# A minibinder against a chemokine-like protein from Percomorphaceae

The target was a chemokine interleukin-8-like domain-containing protein from Percomorphaceae.

Target sequence: MSLKILSIALLLLSSCCHSSARPGSKSPCCAVVTSVDMSPEVVGQTYSEQAARGPCVKAIIFNTEFGALCADPDARWVKDLTAKMMKV

Starting binder: SEEEIENTIIQATQTVVKGTQKATRIVEEGAKEGSPRARREAEEKALKIIKRATDIALRLIVDALNQ

Here is the predicted structure of the unmutated complex.
């Protein structure tokens, strides 16, 4: 019941107590992707691809105002958006 | 999976941290200009940035929990 609320509170508390780089704040690769349509948040005209290797999964990497977004290459919105963009 | 949820929470946290850092810089820049209008505009912009970063983070977490 309150486990989800506790998780969110812990997340927020971690942000409040931290003013510099945190463990995992600079992930070397996408370990997970989302299929949630984030088209409105994508900025610029470039994207990159990540091949599956070790802990890294196959991913499309978009740029957003708040950092890189790890997107599911098989999601329809991802295919539609990358068709209009430049792979780097 | 538990690992996928944990990784999603890490990414959601990073999004909120980056949004908060950006919002802080905007408020500091508005305060340096010193005009009440510049301060109010900076504060409004900073709040919108925090709201957007939080919304992105919540959508990522909800999506991960639904898988």
């Amino acid at each position: 019941m309150s486990l989800k609320i506790l998780s969110i509170a812990l997340l927020l508390l971690s942000s409040c107590c931290h003013s510099s780089a945190r463990p995992g704040s600079k992930s070397p690769c996408c370990a997970v992707v989302t299929s949630v349509d984030m088209s409105p948040e994508v900025v610029g005209q470039t994207y990159s691809e990540q091949a599956a290797r070790g802990p890294c999964v196959k991913a499309i990497i978009f740029n957003t105002e708040f950092g890189a977004l790890c997107a599911d290459p098989d999601a329809r919105w991802v295919k539609d958006l990358t068709a209009k963009m430049m792979k780097v | 999976s538990e690992e996928e949820i944990e990784n999603t929470i890490i990414q959601a946290t990073q999004t909120v941290v980056k949004g908060t850092q950006k919002a802080t810089r905007i408020v500091e820049e508005g305060a340096k200009e010193g005009s009440p209008r510049a301060r109010r505009e900076a504060e409004e912009k900073a709040l919108k940035i925090i709201k957007r970063a939080t919304d992105i983070a919540l959508r990522l977490i909800v999506d991960a929990l639904n898988q």

All structures and effects on binding were predicted by computer, and none was measured.

## The patch from target Met38 to Phe66

Design 1 swapped binder Lys22 to Gln, Arg52 to Ile and Arg59 to Lys, and scored far below its parent, the starting binder. No reliable complex emerged. Lys22 had formed a salt bridge with target Glu65, and Arg52 with both Glu41 and Glu65, so removing these charges was a plausible cause.

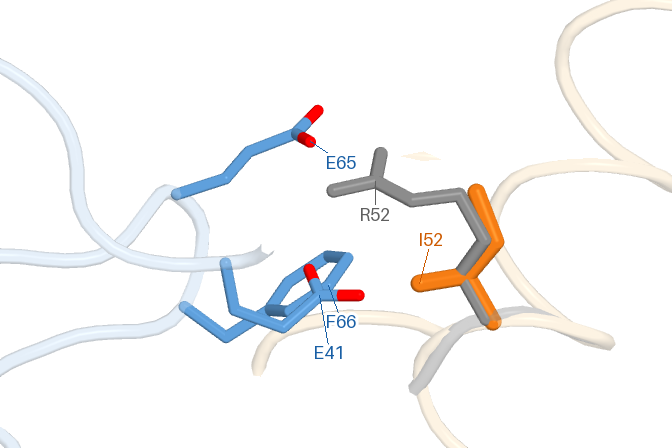
Arg52 to Ile, laid onto the parent's pose, with the old side chain gray, the new one orange and target Glu41, Glu65 and Phe66 blue. These views use one predicted model apiece and draw its polar contacts as dashes; a bond that most other predictions lack is treated as absent in the text.

Design 2, with Asn7 to Leu, Lys18 to Ile and Arg52 to Phe, was a far poorer predicted binder. Its placement was also uncertain. Asn7 had touched target Val32 and Lys18 target Phe66, but the feature shared with design 1 was a hydrophobic replacement for Arg52, which seemed ill suited to the target's two glutamates.

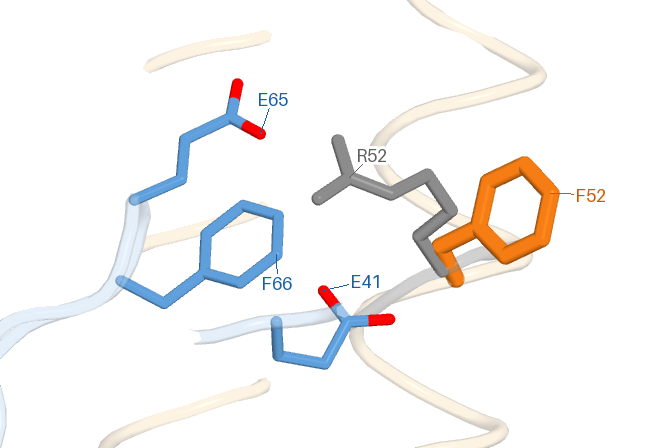
Arg52 to Phe, laid onto the parent's pose, with target Glu41, Glu65 and Phe66.

Design 3 combined Ile5 to Leu, Thr20 to Val and Ile56 to Met, scored above the parent and replaced it. Leu5 made no lasting contact, and Val20 only grazed target Leu12. Flexible Met56 kept isoleucine's contacts with target Met38 and Glu41 but exchanged Phe66 for Thr64 and Leu69. The binder shifted, and Arg52 lost its bridge to Glu41. No single swap could be credited.

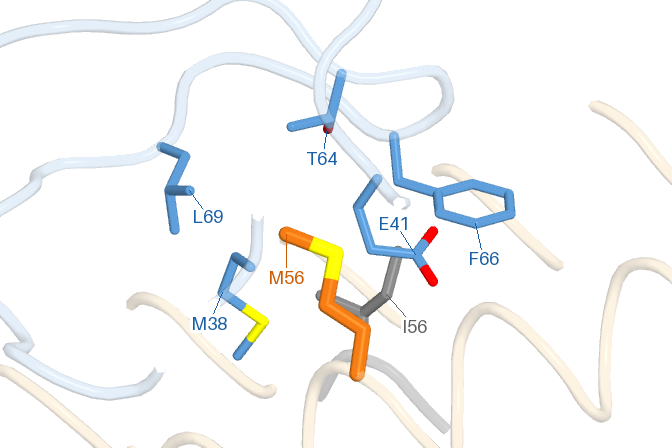
Ile56 to Met, with target Met38, Glu41, Thr64, Phe66 and Leu69.

## Along binder helix 1

Design 4 introduced Glu4 to Lys, Lys18 to Met and Thr54 to Phe, and scored about level with the parent. Position 4 still lay against target Val32 despite the reversed charge. Met18 kept target Phe66 but lost Gly67, while Phe54 found Leu10 and Arg52 regained Glu41 in a shifted pose.

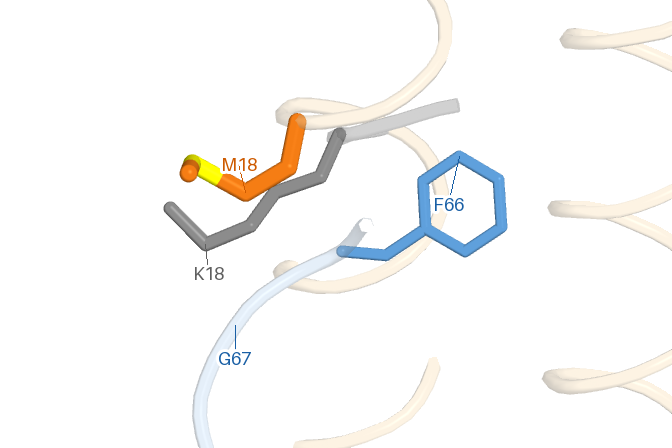
Lys18 to Met, with target Phe66 and Gly67.

Val17 to Gln, in design 5, left predicted binding essentially unchanged. Valine had only brushed target Leu12, whereas glutamine met Pro23 and hydrogen-bonded to the Gly24 backbone. The pose moved, and binder Glu6 and Ile9 also reached the target's N-terminal stretch, a region that appeared to offer little reward.

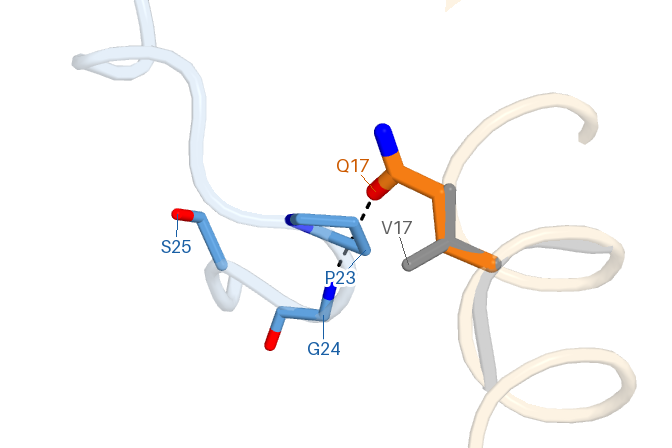
Val17 to Gln, with the old binder laid onto the new pose, and target Pro23, Gly24 and Ser25.

Design 6 carried Asn7 to Ala and scored much like the parent. Although the binder moved, alanine still touched target Val32, suggesting that this contact did not need an amide.

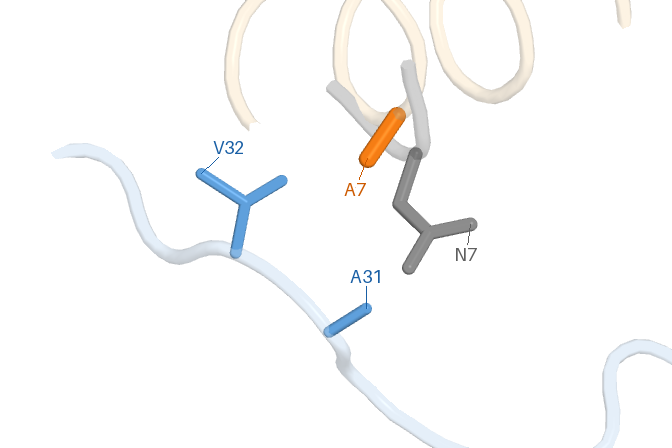
Asn7 to Ala, with target Ala31 and Val32.

With Thr8 to Gln, Val20 to Trp and Ile49 to Met, design 7 was a comparable predicted binder. Gln8 made fuller contact with target Val32, Trp20 found no consistent partner, and Met49 preserved the hydrophobic contact with Phe66. As the pose shifted, binder Lys22 lost its bridge to Glu65 and met Phe66, while Arg52 regained Glu41.

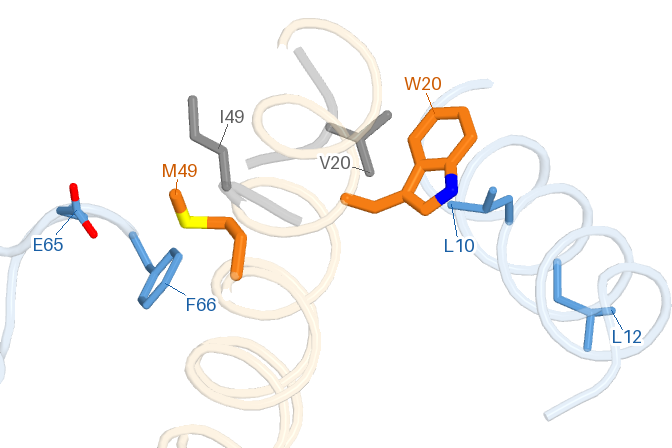
Ile49 to Met and Val20 to Trp, with target Leu10, Leu12, Glu65 and Phe66.

## The target loop from Thr34 to Met38

The single swap of Asp63 to Thr put design 8 far below the parent. Threonine kept the contact with target Val36 but lost the hydrogen bond to Thr34. The binder repositioned, gaining helix 1 contacts while Lys22, Met56 and Arg59 parted from target Glu65, Leu69 and Met38, respectively. The carboxylate had probably anchored this end of helix 2.

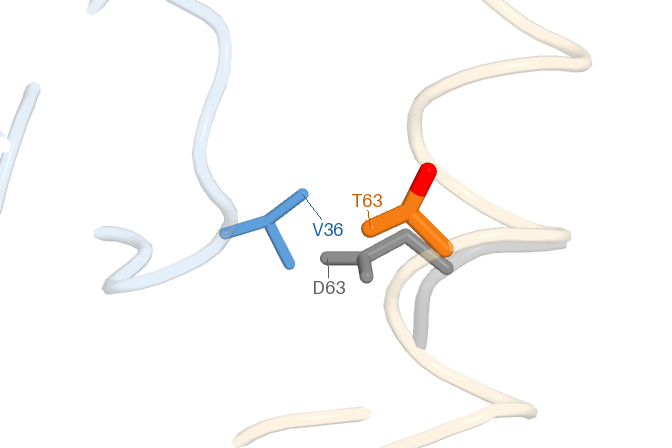
Asp63 to Thr, with the old binder laid onto the new pose, and target Val36.

Design 9, Arg59 to Ser, scored on a par with the parent. Arginine had rested on target Met38 and hydrogen-bonded to the Asp37 backbone, whereas short serine scarcely reached Val36 and Met38. Those arginine contacts seemed dispensable, although the return of the bridge between binder Arg52 and target Glu41 may have compensated.

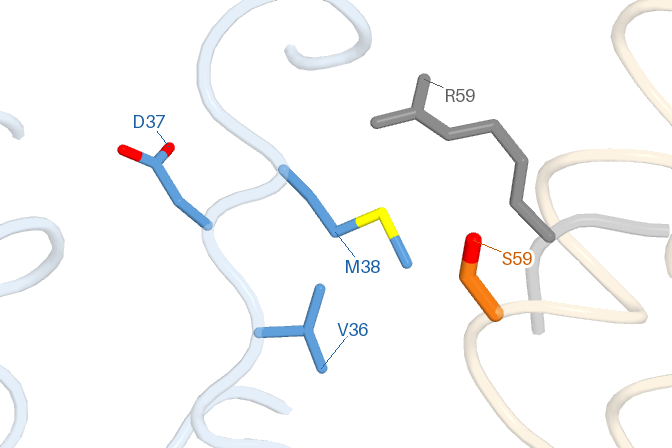
Arg59 to Ser, with target Val36, Asp37 and Met38.

## The surface between target Val32 and Cys70

Design 10 swapped Gln11 to Glu and scored about the same as the parent. Glutamine had hydrogen-bonded to the target's Val32 backbone and lain against Cys70. Glutamate, lacking the amide donor, only skimmed both in a shifted pose, and Arg52 again recovered Glu41. The hydrogen bond apparently contributed little.

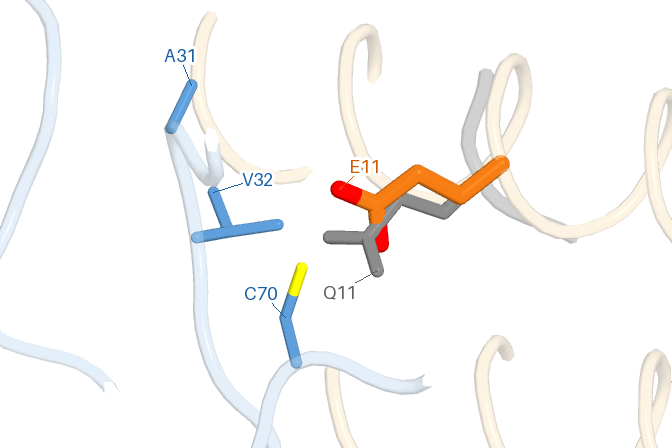
Gln11 to Glu, with target Ala31, Val32 and Cys70.

Design 11 swapped Gln11 to Trp and was a better predicted binder, becoming the new parent. The backbone hydrogen bond disappeared, but the indole spread across target Val32, Thr34, Leu69 and Cys70, a largely nonpolar surface that probably suited a broad ring. Arg52 regained Glu41, while Met56 gave up Glu41, Thr64 and Leu69 and retained Met38.

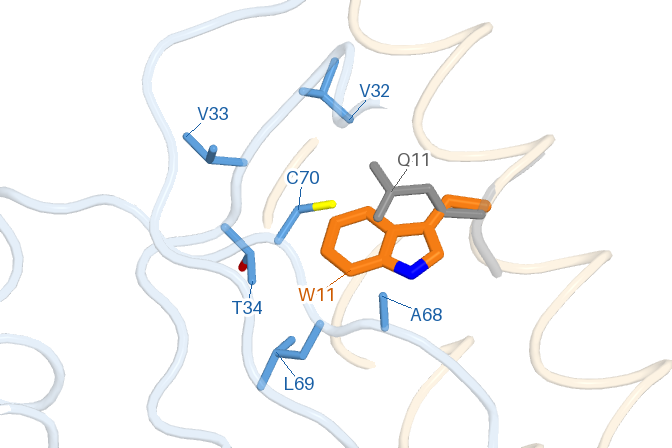
Gln11 to Trp, with target Val32, Val33, Thr34, Ala68, Leu69 and Cys70.

## Around target Glu65 and Phe66

Design 12, combining Lys22 to Thr, Arg52 to His and Met56 to Phe, scored below the parent. Thr22 no longer reached target Glu65, and His52 offered Glu41 and Glu65 hydrogen bonds in place of salt bridges. Phe56 added Glu41, Thr64 and Phe66 to its Met38 contact, and the pose shifted. Weaker charge pairing may have outweighed the extra packing.

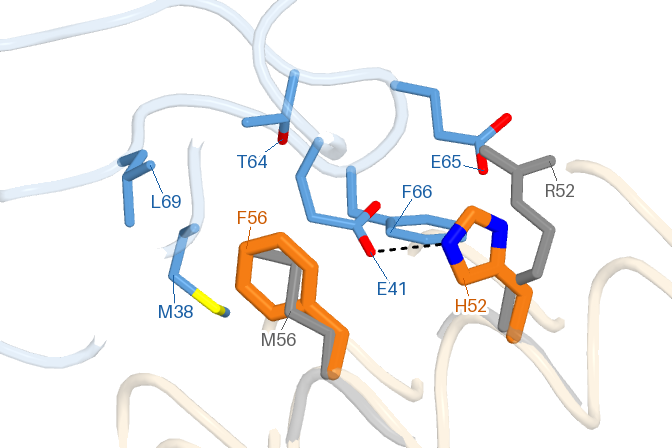
Met56 to Phe and Arg52 to His, with the old binder laid onto the new pose, and target Met38, Glu41, Thr64, Glu65, Phe66 and Leu69.

Ile49 to Lys made design 13 a poorer predicted binder. Lysine still touched target Phe66 and formed a salt bridge with Glu65, but binder Lys22 lost its own. One bridge thus replaced another, while the aromatic ring lost a hydrophobic neighbor, the likelier source of the decline.

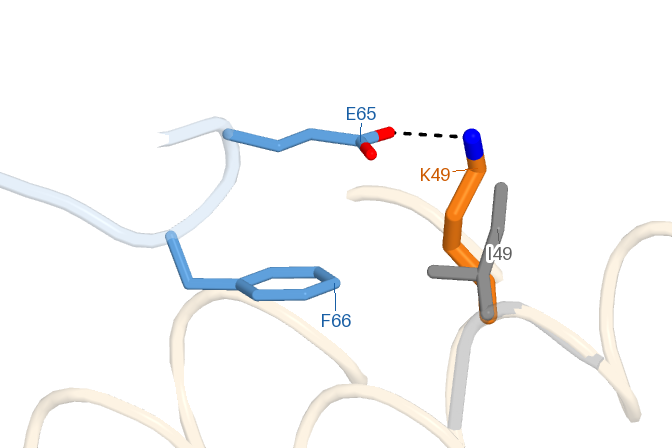
Ile49 to Lys, with the old binder laid onto the new pose, and target Glu65 and Phe66.

Design 14 carried Glu4 to Lys, Asn7 to Phe and Lys18 to Glu, and scored close to the parent. Lys4 stayed on target Val32, Phe7 covered Val32 and Ala31, and Glu18 kept Phe66 but not Gly67. As in design 7, binder Lys22 lost its bridge to Glu65 without a net penalty.

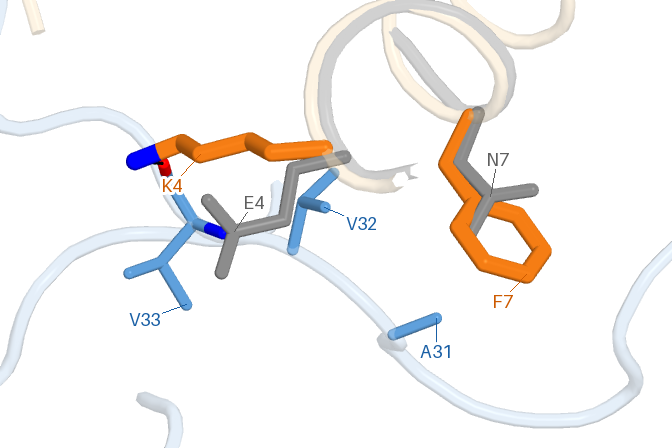
Asn7 to Phe and Glu4 to Lys, with the old binder laid onto the new pose, and target Ala31, Val32 and Val33.

Glu4 to Ala, Ile49 to Glu and Arg59 to Lys together left design 15 far below the parent. Ala4 hardly reached target Val32, and Lys59 kept only Met38. Glu49 lost Phe66 and put a negative charge beside target Glu65. Since positions 4 and 59 had tolerated other swaps, this repulsion and lost packing were the leading suspects.

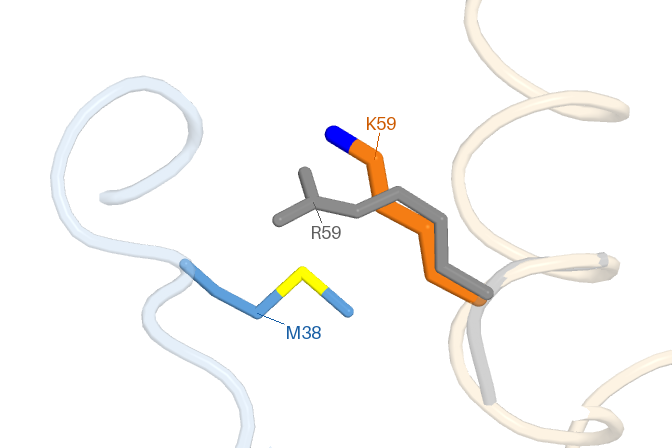
Arg59 to Lys, with the old binder laid onto the new pose, and target Met38.

## Binder helix 2 and the adjoining face

Design 16, with Ala57 to Gly alone, was a far poorer predicted binder. Neither residue steadily touched the target, and Met56 even regained target Glu41 and Thr64, so the contacts did not explain the result. Glycine, a poor helix former, may have destabilized helix 2.

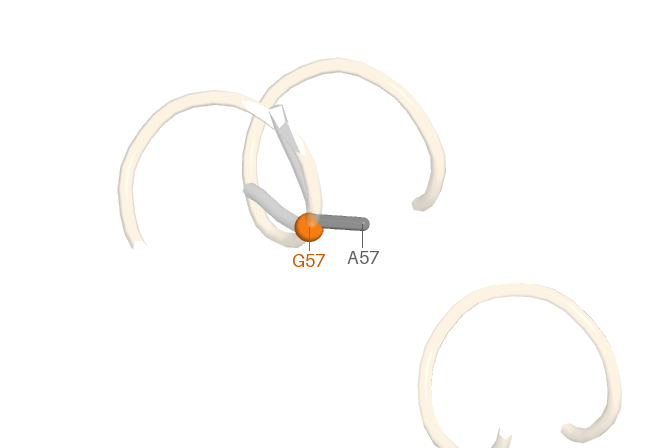
Ala57 to Gly, with the old binder laid onto the new pose and no target residue near enough to draw.

Design 17 made the swaps Trp11 to Gln, Lys48 to Arg and Met56 to Ile, and scored far below the parent. In a shifted pose, Gln11 only grazed target Val32 and Cys70, losing Thr34 and Leu69. Ile56 contacted Met38, Glu41 and Phe66, and position 48 remained clear of the target. The drop was consistent with design 11, although the indole's loss may not have been its only cause.

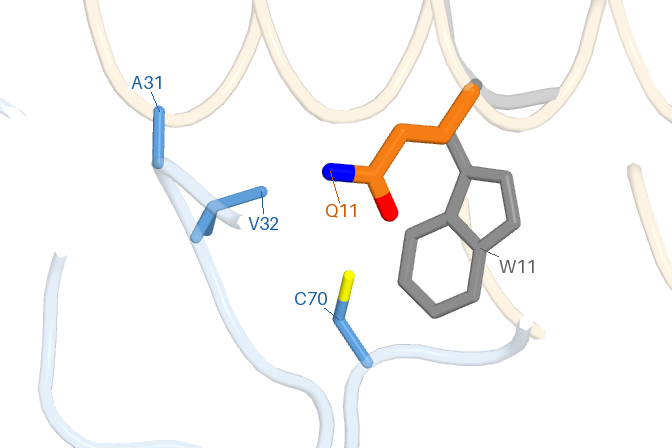
Trp11 to Gln, with the old binder laid onto the new pose, and target Ala31, Val32 and Cys70.

## What the target asks of a binder

Design 11 was the best overall, carrying Ile5 to Leu, Gln11 to Trp, Thr20 to Val and Ile56 to Met. It scored far above the starting binder, with a confidently modelled interface.

Final binder: SEEELENTIIWATQTVVKGVQKATRIVEEGAKEGSPRARREAEEKALKIIKRATDMALRLIVDALNQ

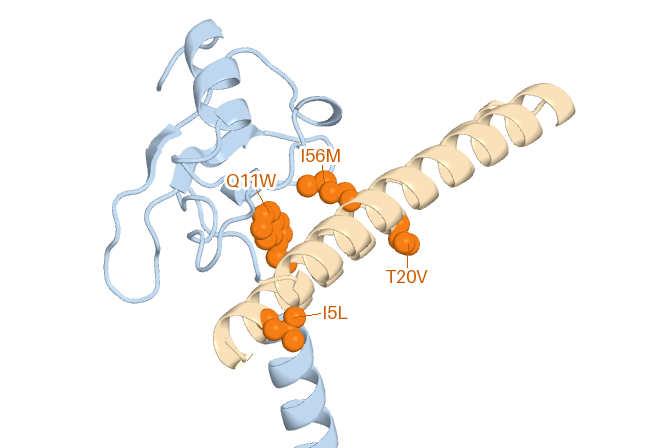
The final complex, with the target pale blue, the binder pale orange and side chains that differ from the start as orange spheres.

The predictions favored a broad aromatic side chain at binder position 11, covering target Val32, Thr34, Leu69 and Cys70, and an aspartate at 63 to hydrogen-bond with Thr34. They favored a hydrophobic residue at 49 against target Phe66, which binder Thr15, Lys18 and Ala53 also bordered. Arginine at 52, facing target Glu41 and Glu65, and methionine at 56, joining binder Leu60 on Met38, also appeared preferable, though neither position was varied alone.

Binder positions 4, 7, 17, 18 and 59 accepted different side chains, and added contacts with the target's N-terminal stretch brought no clear gain. The predictions argued against a charge at 49, threonine at 63, glycine at 57 within helix 2 and, less directly, a hydrophobic residue at 52.